The target, a DUF6678 family protein from Paludisphaera: MRAQERELEAWRRYVARENLVSAMNATKWREATEAMRGLAGGPPGFRIKDLQGLEPGPATVDREWIYHPRPWETIEWLDIGPDLRRDEIIATLKKVGAPISLEGGRVRIWGWLRPGVAPAFL

The starting binder, a nanobody: QVQLQESGGGLVQAGGSLRLSCAASGRKMPPDVIGWFRQAPGTEREFVAAIWQMQQKEYYADSVKGRFTISIDKAKNTVYLQMNSLKPEDTAVYYCAATLQHYLEEPNQYWGQGTQVTVSS

The two are predicted to dock like this:
Amino acid sequence: MRAQERELEAWRRYVARENLVSAMNATKWREATEAMRGLAGGPPGFRIKDLQGLEPGPATVDREWIYHPRPWETIEWLDIGPDLRRDEIIATLKKVGAPISLEGGRVRIWGWLRPGVAPAFL
Amino acid sequence: QVQLQESGGGLVQAGGSLRLSCAASGRKMPPDVIGWFRQAPGTEREFVAAIWQMQQKEYYADSVKGRFTISIDKAKNTVYLQMNSLKPEDTAVYYCAATLQHYLEEPNQYWGQGTQVTVSS
């Protein structure tokens, strides 16, 4: 079994054990990342919470939208910003069909929903 | 490589008005997007308003629509935030920000140091 397949199998078991609900798929992640790379003014900053990872620190910023060392399906949520282009980011992600909410000054893409989590989807 | 200097903050009574200014310097090319965030104690920075210079398109957070107006004076390289009908919940440090397309040289979004706005009831 390839390392990617073992990791995905482990995430699937975790997802089932924790009763997580999928909000994204590989196609939507690809479309979302491509759209963010193509924004006028360059890709926005983001931070990721992986399913079994720690929450990112408040100063965490990544701008490398084409690279993620694990399958995108393992992302619980991804926060974009703070970025002045907030409304363009929102409109673009709605066009992709990505499930998003506002989290302070950030736009959050939800990969997975835990029991009891009910984001105010835009 | 971009310097942003805010001014115009201060103390104002509820229902009053303030005009914030943000002067941009350090590069010859104007930023693609310029605007404002704010941060109250114990909260994360919140989007307030932005203007896309080429398109002359303005965007506002729902909490400030109809009360705040963003504008730009290209001759002075200065963006303004006119804040009317101010409320105590508008109390925050207001940060100017600017987005450039030259991220290969520098970060693609720059921040000013902030100016305090305090709205008393």

The site consists mostly of loops. Target residues P82 to R85 form its center, with L84 surrounded by the binder's framework and CDRs. On the flanks lie the target's A40–G42 loop, R63, R106 and helical residues R86 to E88. Numbering is sequential along each chain, not by an antibody scheme. All structures and binding changes here are computed, not measured in a laboratory.

## Round 1

V33E/W52K/N108K/Q109E puts charges at four contact positions. V33 lies against target L84 and R85, and W52 against target R85 and E88. N108 hydrogen-bonds to target P43 and R63, and Q109 to the target backbone at P82 and L84. The predicted effect on binding is unfavorable. No reliable pose emerges, and no single substitution can be blamed.

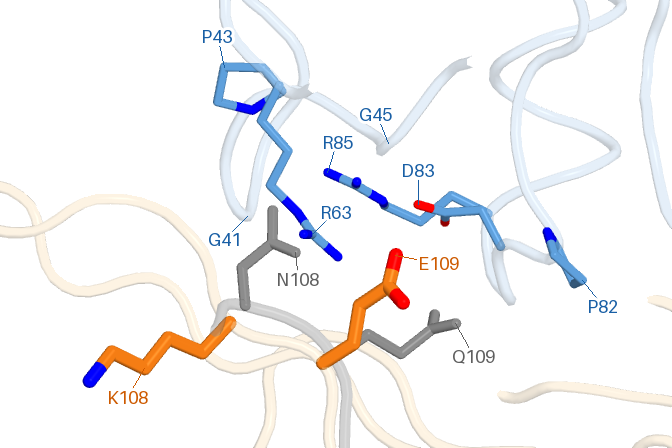
N108K/Q109E overlaid on the earlier pose near target P43, R63 and P82, with old side chains gray, new ones orange and target residues blue. In every panel, a dashed line is a polar contact in that particular model; a bond that most other predictions lack is treated as absent in the text.

## Round 2

V33Y/W52Y/L104D/Q109R changes three of the same positions, along with L104, which has no stable contact. Introduced into the starting binder, the set is a predicted setback. The pose is uncertain, though lost hydrogen bonds from Q109 may contribute.

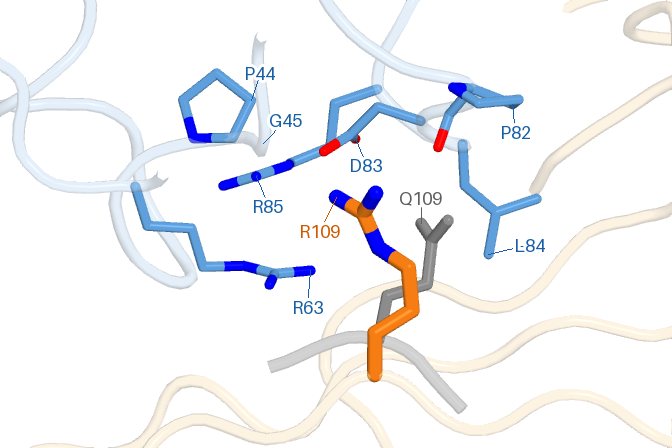
Q109R overlaid on the earlier pose near target R63, P82 and L84.

## Round 3

T99R/L104D replaces a threonine resting on target R85 and again changes L104. If the binder takes on this pair, its engagement is expected to be greatly enhanced, and it becomes the running best. R99 forms a salt bridge with target D83 and a hydrogen bond to the backbone of target G41, which plausibly outweigh repulsion from target R85. D104 stays clear of the target, but its contribution is not isolated.

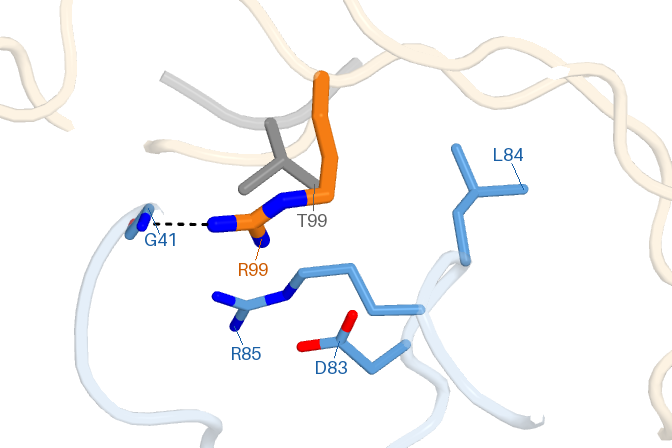
T99R with target G41, D83, L84 and R85.

## Round 4

V33T/R99K adds a hydroxyl beside target L84 and changes the cation paired with target D83. For modelled binding, this is highly detrimental, and no dependable pose results. Lysine may be unable to reproduce arginine's hydrogen bonding, or threonine may suit the leucine poorly.

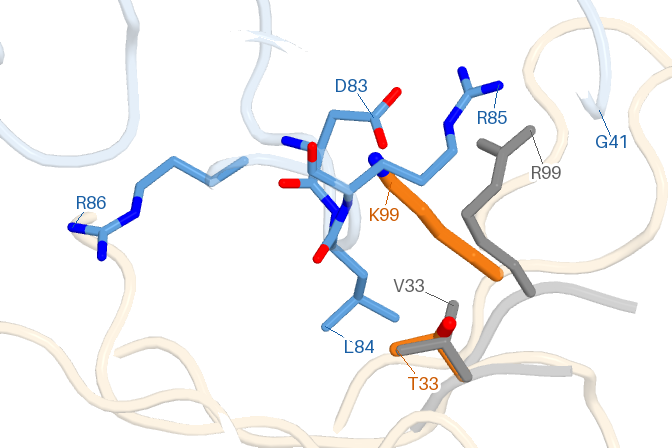
V33T/R99K overlaid on the earlier pose near target G41, D83 and L84.

## Round 5

G35L/Y59N enlarges a glycine that grazes target L84 and shortens a tyrosine lying against target D87. The computed effect is strongly unfavorable. The binder cannot be placed with confidence, so crowding at 35 and lost packing at 59 both remain possible causes.

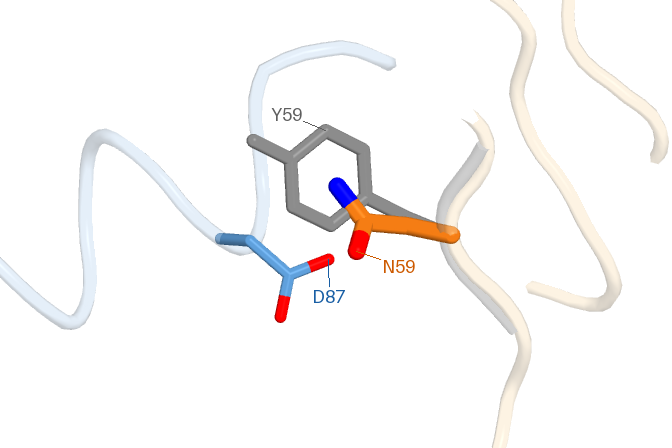
Y59N overlaid on the earlier pose beside target D87.

## Round 6

V33A/I34V trims two neighbors of target L84, of which V33 makes the firmer contact. In this binder, the pair is a large predicted setback. A33 and V34 keep the same partner, so the contacts do not explain the loss.

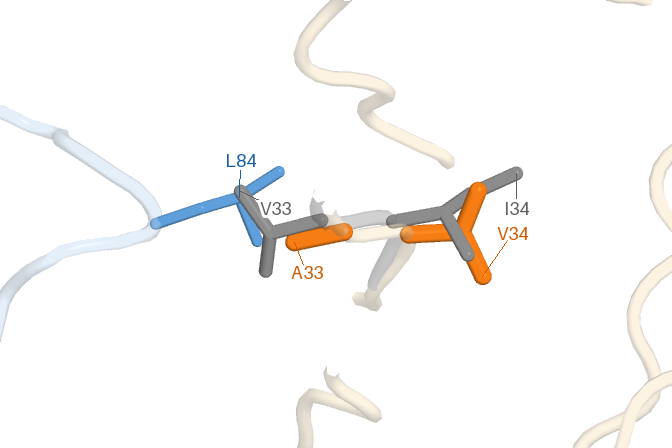
V33A/I34V beside target L84.

## Round 7

Q101F/E106G alters two CDR3 residues with no lasting target contact. With this pair, engagement is predicted to be enhanced, and both substitutions join the running best. F101 settles against target A40, G41 and R85, while G106 makes no steady contact and R99 loses its hydrogen bond to target G41. A flat ring may suit the backbone exposed at a glycine.

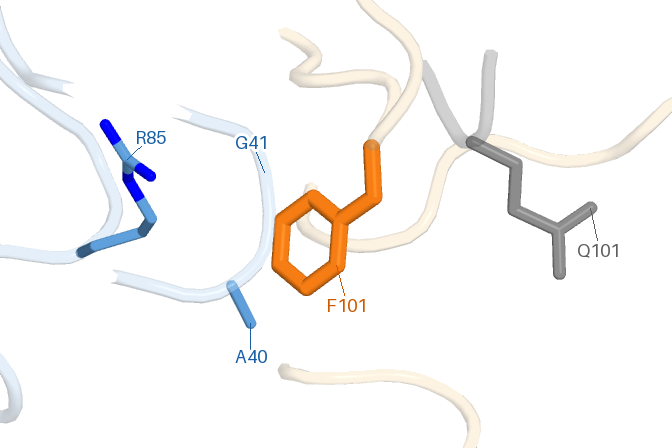
Q101F with target A40, G41 and R85.

## Round 8

V33M/P107S lengthens the valine on target L84 and replaces a proline that lacks a stable partner. For predicted binding, it is very detrimental. M33 reaches target L84 and R85, S107 brushes target R63, and W52 loses contact with target E88. The longer methionine may disturb neighboring packing.

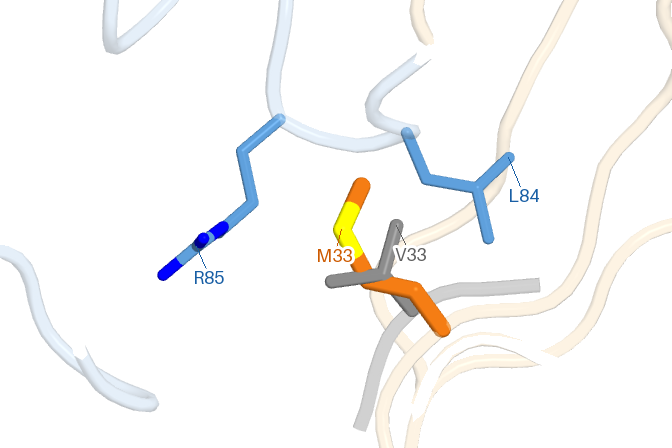
V33M with target L84 and R85.

## Round 9

V33M/H102D repeats the substitution beside target L84, now with a change at a histidine that has no steady contact. The prediction is strongly unfavorable, with no trustworthy pose. Two losses sharing M33 cast suspicion on it, although neither isolates it.

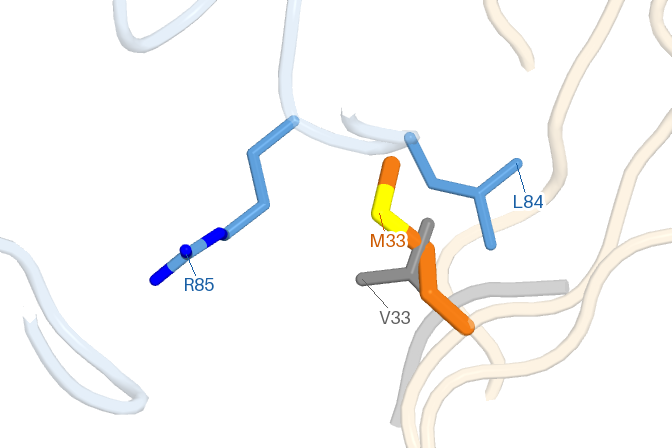
V33M near target L84 and R85.

## Round 10

G35D/A98S makes two residues at the edge of target L84 polar. Introduced into the running best, it is a major computed setback. The pose is unresolved, but burying a carboxylate beside a leucine would probably be costly.

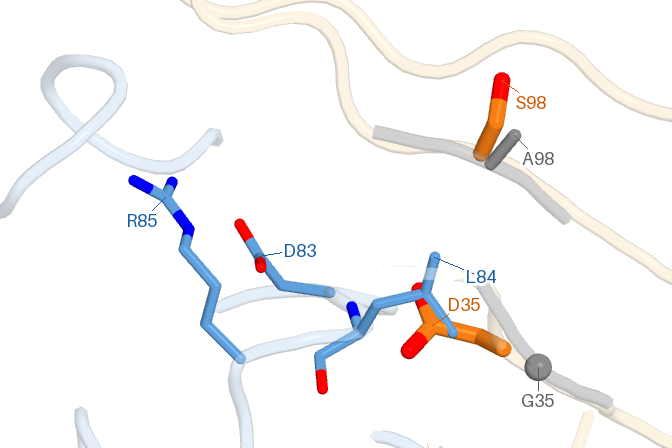
G35D/A98S overlaid on the earlier pose near target D83, L84 and R85.

## Round 11

R99Q/F101Q removes the charge facing target D83 and the ring on target A40, G41 and R85. Engagement is expected to be severely impaired, and no clear pose is found. Since an earlier running best carries Q101, loss of the salt bridge is the likelier main cause.

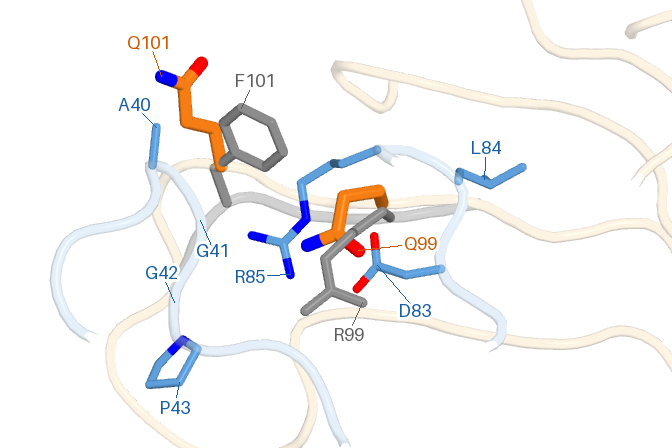
R99Q/F101Q with target A40, G41, D83 and R85.

## Round 12

I34M/W52K/E105G/P107S changes an isoleucine grazing target L84, the tryptophan on target R85 and E88, and two CDR3 residues without stable partners. For modelled binding, the set is beneficial, and all four are carried forward.

K52 forms a salt bridge with target E88. Binder G105 and S107 make backbone-to-backbone hydrogen bonds with target G42 and G41, respectively. M34 remains peripheral, and F101 leaves target R85. Charge pairing and a more pliable CDR3 may both help. W52K and P107S also occur in earlier losing sets, so the accompanying substitutions appear to matter.

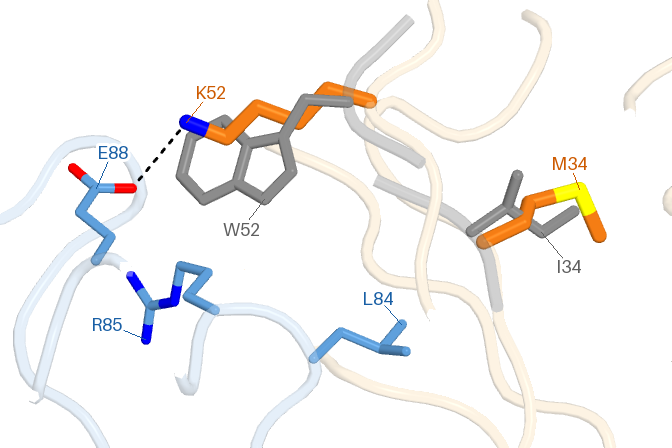
I34M/W52K with target L84, R85 and E88.

## Round 13

V33Y/K52Y/Q55S/Q109E replaces the valine on target L84, the lysine paired with target E88, the unengaged Q55, and the glutamine bonded to target P82 and L84. The predicted effect is strongly unfavorable, and the pose is indeterminate. Tyrosine cannot keep the salt bridge, and charged glutamate cannot donate hydrogen bonds to backbone carbonyls. Either may matter, as may bulk at 33.

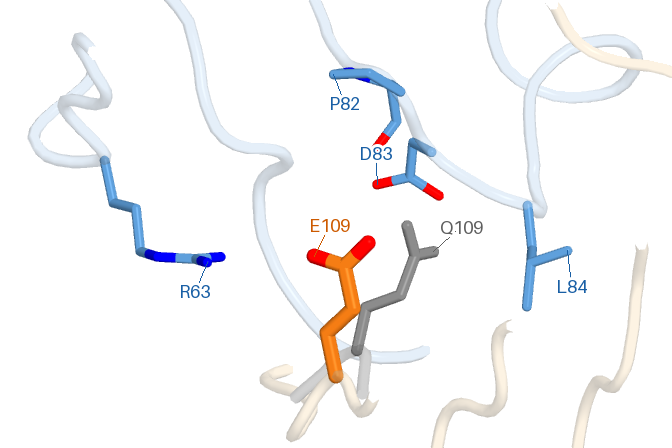
Q109E overlaid on the earlier pose near target P82, D83 and L84.

## Round 14

R99S/F101Y shortens the arginine paired with target D83 and adds a hydroxyl to the ring on target A40 and G41. In this binder, it is a large predicted setback. Y101 keeps the ring's contacts, whereas S99 only skims target L84, which points to the missing salt bridge.

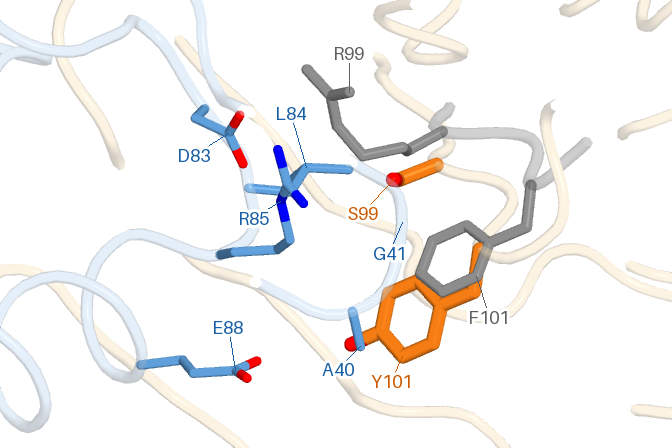
R99S/F101Y with target A40, G41, D83 and L84.

## Round 15

G35P/A97P replaces the glycine bordering target L84 and an alanine pressed against that leucine. With these prolines, engagement is expected to be greatly impaired. No convincing pose remains, perhaps because proline disrupts the nanobody's strands beneath the site.

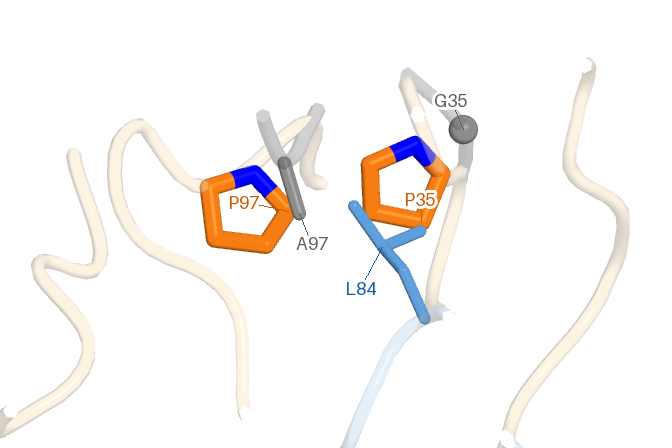
G35P/A97P overlaid on the earlier pose beside target L84.

## What the predictions favor

The best design overall comes from round 12. It carries I34M/W52K/T99R/Q101F/L104D/E105G/E106G/P107S and is predicted to bind far better than the start.

Its sequence: QVQLQESGGGLVQAGGSLRLSCAASGRKMPPDVMGWFRQAPGTEREFVAAIKQMQQKEYYADSVKGRFTISIDKAKNTVYLQMNSLKPEDTAVYYCAARLFHYDGGSNQYWGQGTQVTVSS

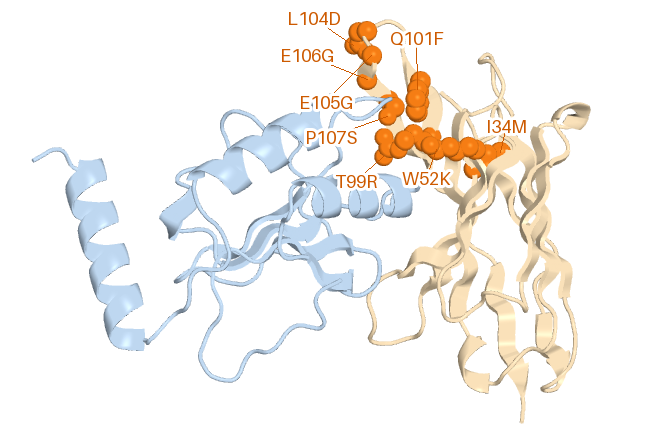
The final complex, with the target pale blue, the binder pale orange and side chains that differ from the start as orange spheres.

At the center, the predictions favor a close nonpolar fit around target P82 and L84, supplied by binder V33, F37, A97 and W111, with the amide of Q109 bonding to the target backbone. Around this they favor complementary charges: R99 for target D83, K52 for target E88, and E44 for target R47 and R106. The target's A40–G42 loop appears to suit an aromatic ring at binder position 101 and backbone pairing from binder G105 and S107. Binder F47 and Y59 cover target R86 and D87, while binder R45 pairs with the backbone of target G105.

Every variant that replaces binder V33, G35, R99 or Q109 is predicted to bind less well, even with lysine in place of arginine. These substitutions always come with others, so their individual costs are inferred, but they are the first to avoid.